Q: The target is a nitroreductase family deazaflavin-dependent oxidoreductase from an unclassified Nocardioides, possibly just one domain, with the sequence MITSRGAKSGKLRKNPVMRVEKDGVYAAVASKGGAPEHPEWYHNFLADPVVQLQDGPEPALYRARVAEGEERAEWWERAVAQYRPYASYQEKTDREIPVFLLEPVDG

The starting binder is a nanobody with the sequence QVQLQESGGGLVQAGGSLRLSCAASGSTISNRASGWYRQAPGKQREFVAISGKSQTDYAGSVKGRFTISRDNAKNTVYLQMNSLEPEDTAVYYCNVYRGIDEYWGQGTQVTVSA

Predicted complex (target, then binder):
Amino acid sequence: MITSRGAKSGKLRKNPVMRVEKDGVYAAVASKGGAPEHPEWYHNFLADPVVQLQDGPEPALYRARVAEGEERAEWWERAVAQYRPYASYQEKTDREIPVFLLEPVDG
Amino acid sequence: QVQLQESGGGLVQAGGSLRLSCAASGSTISNRASGWYRQAPGKQREFVAISGKSQTDYAGSVKGRFTISRDNAKNTVYLQMNSLEPEDTAVYYCNVYRGIDEYWGQGTQVTVSA
Repeated sequence: MITSRGAKSGKLRKNPVMRVEKDGVYAAVASKGGAPEHPEWYHNFLADPVVQLQDGPEPALYRARVAEGEERAEWWERAVAQYRPYASYQEKTDREIPVFLLEPVDG
Repeated sequence: QVQLQESGGGLVQAGGSLRLSCAASGSTISNRASGWYRQAPGKQREFVAISGKSQTDYAGSVKGRFTISRDNAKNTVYLQMNSLEPEDTAVYYCNVYRGIDEYWGQGTQVTVSA
């Protein structure tokens, strides 16, 4: 579960996402089921990249950034391995589906 | 409960510098993530910088010009702003996290004139 601040409203928004993780870093895949537009939370993450992520009993703070190049390719393959429909979603749209990486914020 | 007070804002000419301070009371900030955001008139609040225990990150528009720092002895977070541009004009807010809880200051106005 990822909680982010809405870019327009300022209100907290909760978004369930597929669990894609390695070494404490999480990927959030902005697939929106292959829709032509990015999900609303994509814009929220760009406006405020400090998000809450809960994978277990307690949420923690993470910093979101967009993966690019070879890093994106590696995380995309990891995401598809976790949830094969992501490959089909990419085929449905002309946009390259963004992959955010969430890294823990100390504190 | 953490209380935050920003100071150091003001009017500065383009190319100038300012240092903002965010004094915290009610809890220490040495083991907490702290950040700066800004809001220009008619725009949404935007991320500027975050500093954790071992990591620091900046919005792309300010990277290389702004530096977040902290003085744990004074329980204070700073934002050094160099090479200021008119587009940096905004109300600047600091925040501190206690776990996932967010604490915010009142804001301090920064105005950069051409």

Where do they meet?

A: On target strands bearing Arg5, Val50, Leu61 and Arg63, and on loops around Asp48 and the C-terminal Asp106. The binder contributes CDR2, CDR3 and framework residues. Numbering is sequential along each chain, with no antibody scheme. All structures and outcomes here are computed predictions, not measurements.

Q: Each trial alters the template, the best design so far. What does R32Y+Y97L do?

A: It is predicted to impair binding. In the template, CDR1's Arg32 grazes the target's C-terminus, and CDR3's Tyr97 rests on target Val50 and Leu61. The variant has no reliable pose. Losing the ring over that hydrophobic patch may matter, but neither substitution is tested alone.

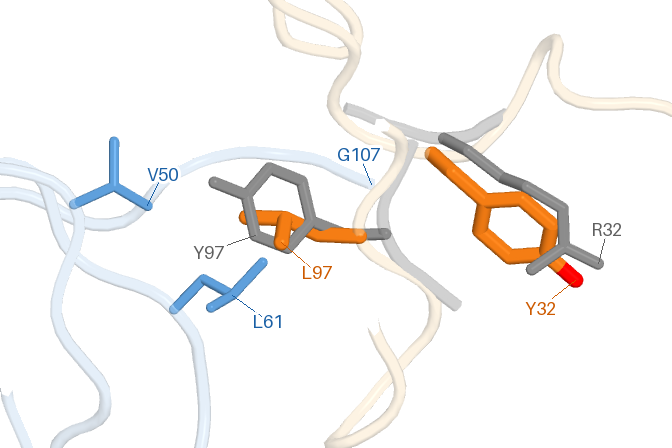
R32Y+Y97L laid onto the template's pose near target Val50, Leu61 and Gly107, with old side chains gray, new ones orange and target residues blue. These views use one predicted model apiece and draw its polar contacts as dashes; some don't hold up in repeat predictions, and the text doesn't count them.

Q: And G52P+S54V, in CDR2?

A: The predicted effect is negative, and the placement becomes uncertain. The binder's Gly52 lies beside target Asp106, to which Ser54 hydrogen bonds. Valine lacks serine's hydroxyl and proline restricts the backbone, so either could disturb the loop.

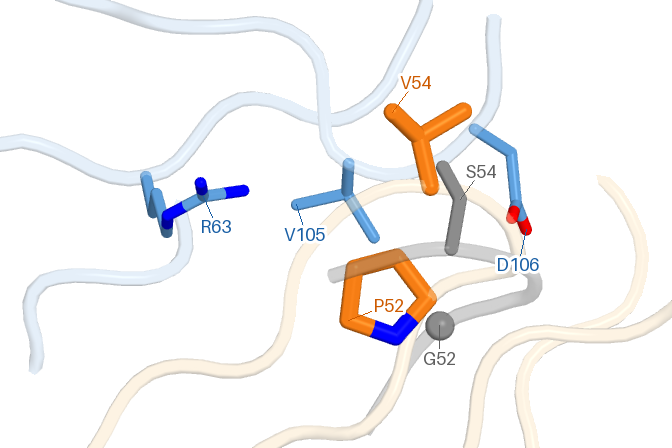
G52P+S54V near target Arg63, Val105 and Asp106.

Q: What about S34M+G52A?

A: This pair is expected to reduce affinity. The binder's Ser34, in CDR1, has no consistent target contact, and Gly52 only brushes Asp106. Both gain bulk, but without a dependable pose the cause stays open.

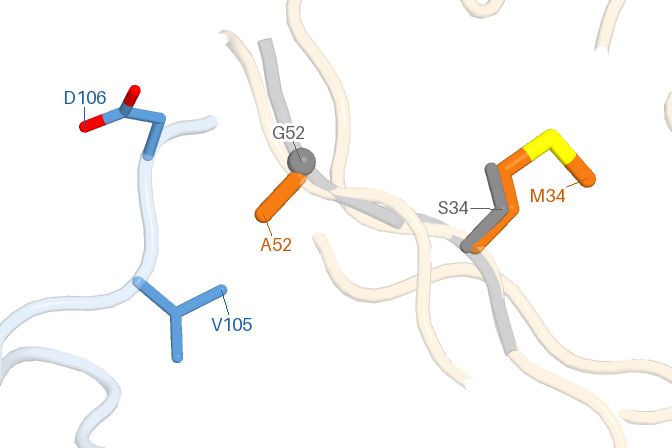
S34M+G52A laid onto the template's pose near target Val105 and Asp106.

Q: How does N31D+D57L fare?

A: Predicted binding is essentially unchanged, so the template stays. Binder residue 31 remains peripheral. In CDR2, Leu57 gives up aspartate's salt bridge with target Arg63 and leans on Pro49. The binder's Ser54 and Gln55 now hydrogen bond to Arg63, perhaps compensating, though Ser54 loses a bond to Asp106.

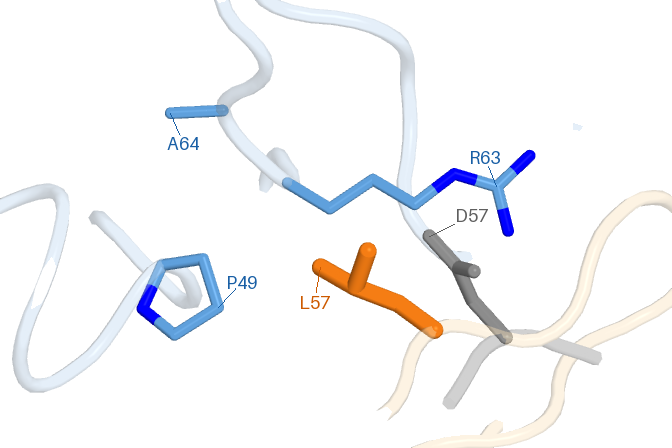
D57L near target Pro49, Arg63 and Ala64.

Q: And N31G+G99L?

A: The predicted effect is neutral, and neither is kept. Binder residue 31 still just skims target Gly107. In CDR3, Leu99 reaches target Pro59, while its neighbor Ile100 moves from Pro59 and Ala60 to Thr3, Leu12 and Val51, apparently an even exchange.

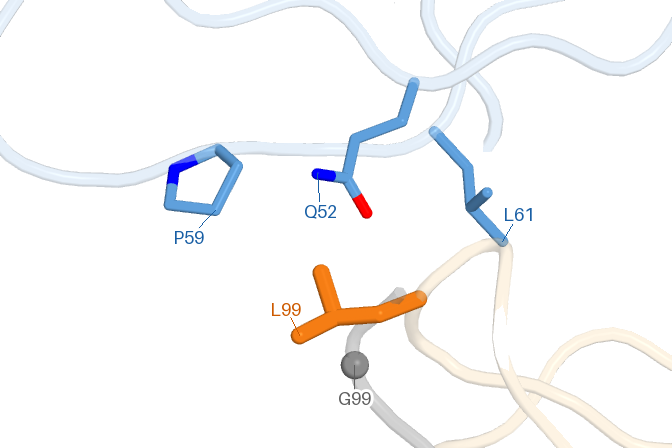
G99L near target Gln52, Pro59 and Leu61, with the old binder laid onto the new pose.

Q: What does G52K do alone?

A: It is predicted to weaken binding. A lysine might pair with the nearby target Asp106, yet no convincing pose emerges. Changing the binder's Gly52 is by itself enough to unsettle the modelled complex.

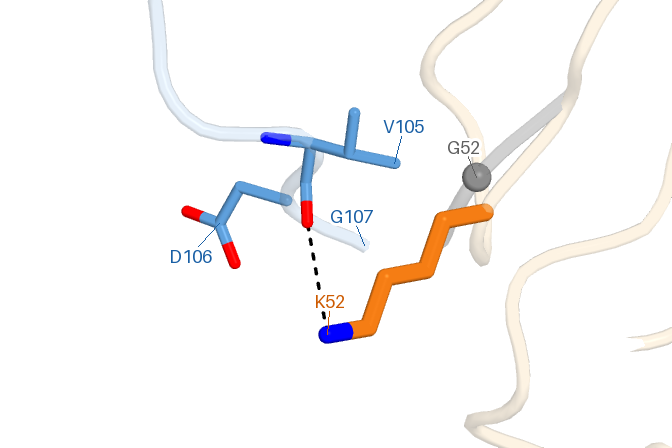
G52K near target Val105, Asp106 and Gly107.

Q: And G52L?

A: Leucine is also expected to reduce affinity, again leaving the pose unresolved. Since charged and hydrophobic side chains fare alike, this template may need glycine's small size or flexibility beside target Asp106.

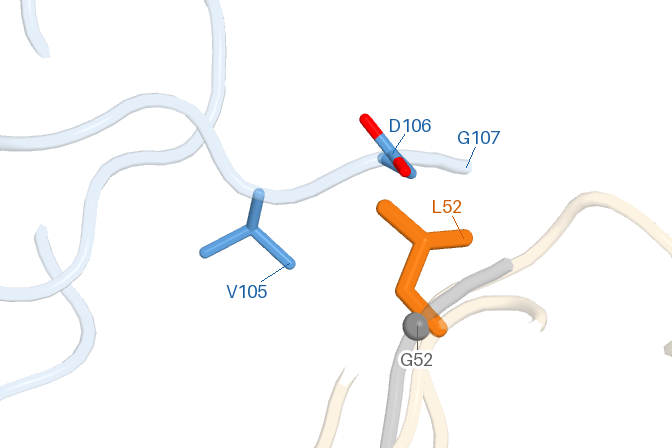
G52L laid onto the template's pose near target Val105, Asp106 and Gly107.

Q: What happens with Y58H+E102R?

A: Binding is predicted to improve greatly, and the pair enters the template. In CDR3, Glu102 forms a salt bridge with target Arg5; Arg102 forms one with target Asp48 instead, despite the like charge of Arg5 nearby. Binder residue 58 only grazes Arg63 either way. Elsewhere, the binder's Phe47 gains contact with Arg63, and Lys53 a backbone hydrogen bond to Asp106. The new salt bridge is a plausible cause, though it is not isolated.

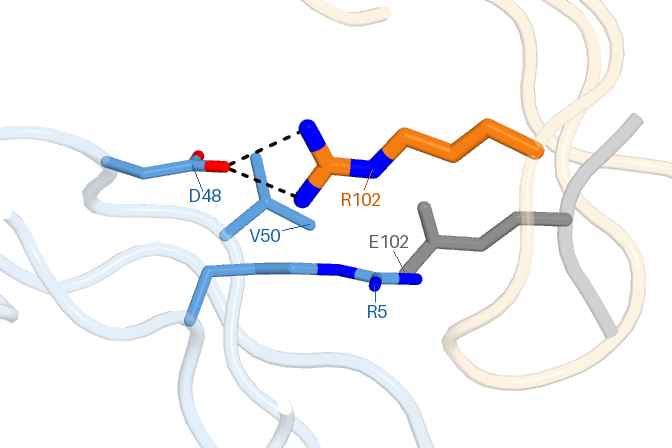
E102R near target Arg5, Asp48 and Val50.

Q: What about S54P+R102K?

A: The predicted effect is negative. The binder's Lys102 preserves the salt bridge with target Asp48. Pro54, lacking both a hydroxyl and a backbone NH, trades serine's hydrogen bonds to Asp106 for contact with Pro104, and the binder's Lys53 lets go of Asp106 too. That points toward the proline without clearing the lysine.

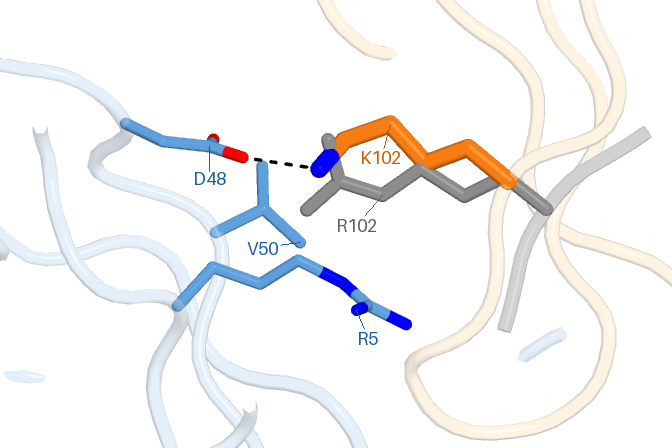
R102K near target Arg5, Asp48 and Val50.

Q: And G52H+I100N?

A: Expected affinity stays about level, and the template stands. The pose shifts, however. The binder's His52 meets target Arg63 and Glu103 and hydrogen bonds to Pro104's backbone. Asn100 leaves isoleucine's place against Leu12, Val51 and Gln52 for Ala60 and Leu61's backbone. The binder's Arg32 gains a salt bridge with Asp106, while Phe47 and Ile50 lose target Val50. A larger residue can thus fit at 52, at least in this rearranged complex.

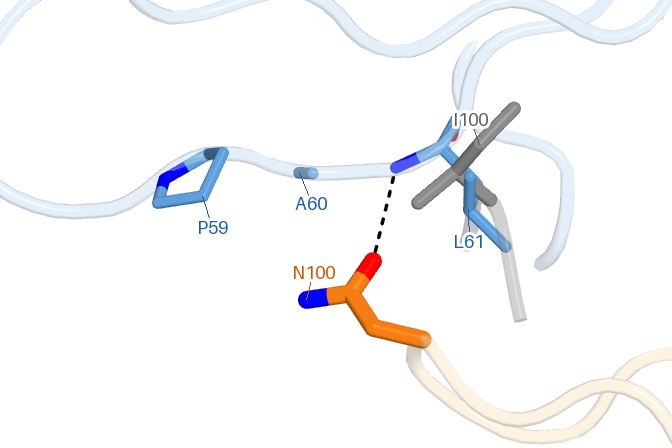
I100N near target Pro59, Ala60 and Leu61, with the old binder laid onto the new pose.

Q: How does Q55H+I100F fare?

A: It is predicted to strengthen binding, and both substitutions are carried forward. The binder's Phe100 keeps isoleucine's backbone hydrogen bond to target Arg5 and its contacts with Leu12, Val51 and Gln52, while extending to Thr3, Ser4, Val50 and Leu61. In CDR2, His55 gives up glutamine's contact with Asp106 and only brushes Pro104. The broad ring probably fills this partly hydrophobic surface better, though the credit belongs to the pair.

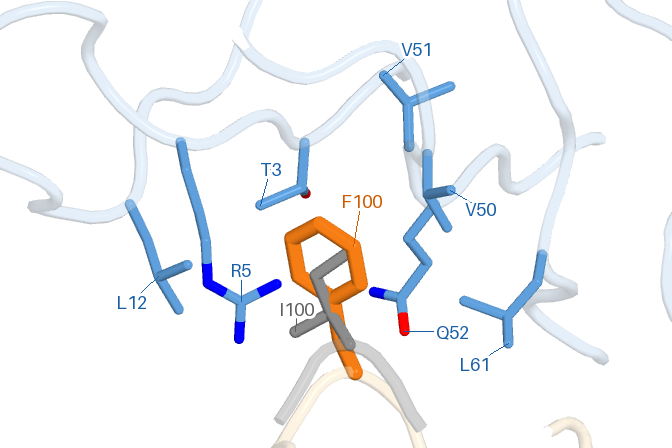
I100F among target Thr3, Arg5, Leu12, Val50, Val51, Gln52 and Leu61.

Q: What does D57Y do?

A: It is expected to enhance affinity, and joins the template. The binder's Asp57 pairs with target Arg63 but sits near the like-charged Glu103. Tyr57 lies against both, plus Pro104 and Val105, and hydrogen bonds to Pro104's backbone. Leucine also removed the charge, without a predicted gain in its paired trial, so tyrosine's ring and hydrogen bond probably matter.

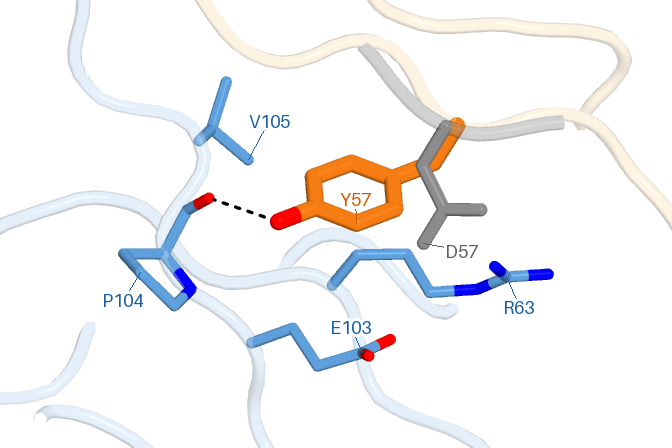
D57Y near target Arg63, Glu103, Pro104 and Val105.

Q: What about G52K on this template?

A: It is predicted to impair binding. This time the binder's Lys52 touches target Val105 and forms a salt bridge with Asp106. But Lys53 loses its backbone hydrogen bond and packing with Asp106, and the binder's Ala33 loses Gly107. The new charge pair seems not to repay those losses.

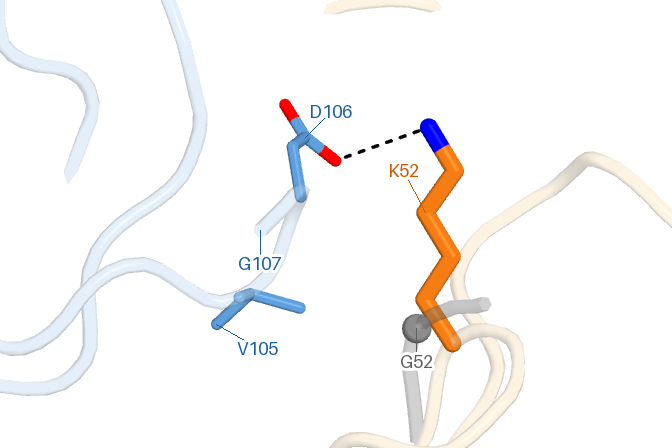
G52K near target Val105, Asp106 and Gly107.

Q: And K53N?

A: No appreciable change in binding is predicted, so Lys53 stays. The binder's Asn53 retains the packing and backbone-to-backbone hydrogen bond with target Asp106, adding another bond to that backbone. The main chain appears to matter more here than the charge.

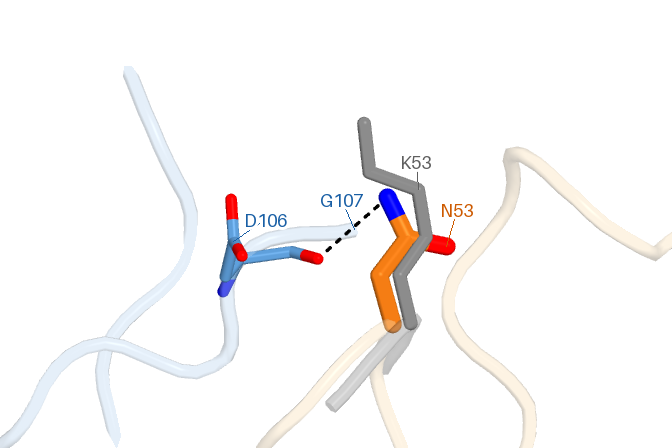
K53N near target Asp106 and Gly107.

Q: What does G99V do?

A: Affinity is expected to fall. The binder's Val99 scarcely reaches target Gln52, where glycine grazed Leu61. Its Phe100 loses target Val50, although Arg102 gains a hydrogen bond to that residue's backbone. Leucine was tolerated in an earlier template, so valine's branching near the backbone, or the presence of Phe100, may matter more than size.

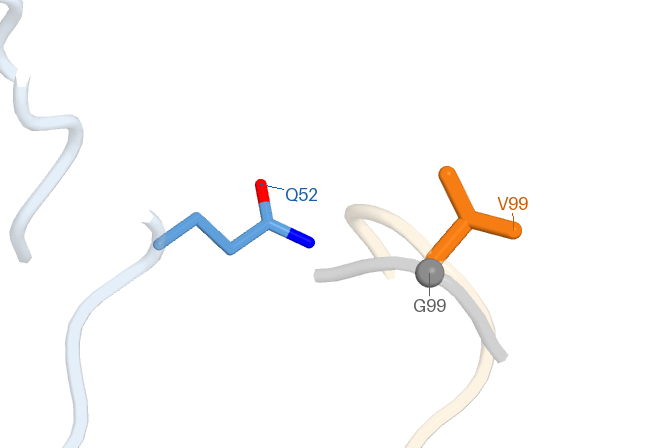
G99V near target Gln52.

Q: And S54Y+D101S?

A: The predicted effect is negligible, and neither is adopted. The binder's Tyr54 lies against target Asp106 in place of serine's hydrogen bond, suggesting that bond is replaceable. Binder residue 101 hardly meets target Arg5 in either form, and Ala33 loses contact with Gly107.

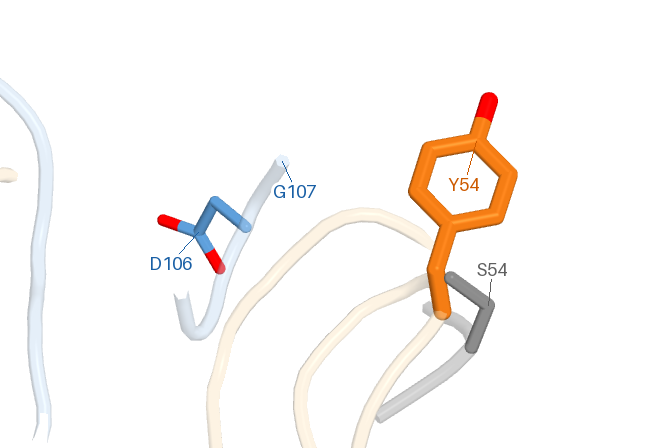
S54Y+D101S near target Asp106 and Gly107.

Q: Which design is best overall?

A: The one carrying Q55H+D57Y+Y58H+I100F+E102R. It has a confidently modelled interface and is predicted to bind far better than the start. Its sequence is QVQLQESGGGLVQAGGSLRLSCAASGSTISNRASGWYRQAPGKQREFVAISGKSHTYHAGSVKGRFTISRDNAKNTVYLQMNSLEPEDTAVYYCNVYRGFDRYWGQGTQVTVSA

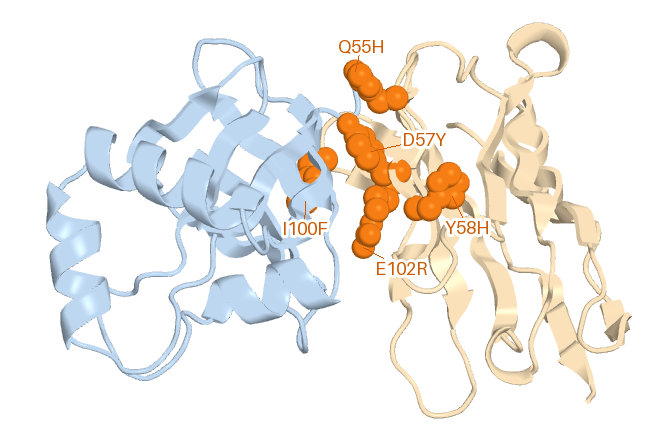
The whole final complex, with the target pale blue, the binder pale orange and side chains that differ from the start as orange spheres.

Q: What does this target want from a binder?

A: The predictions favor aromatic side chains at two binder positions: phenylalanine at 100, over the strands around target Leu12, Val50 and Leu61, and tyrosine at 57, between target Arg63 and Pro104. They also favor arginine at 102, facing target Asp48. Only the tyrosine's benefit is isolated.

Around these, the binder's Tyr37 hydrogen bonds to Asp48, while Phe47, Ile50 and Tyr97 cover the hydrophobic patch at target Val50. CDR2 holds target Asp106, notably through the backbone of residue 53, where lysine and asparagine both serve.

Glycine is the safest choice at binder positions 52 and 99. The predictions disfavor lysine or leucine at 52, valine at 99 and, less certainly, proline or valine at 54 and leucine at 97. They also caution against adding a salt bridge at the expense of the backbone contact with target Asp106.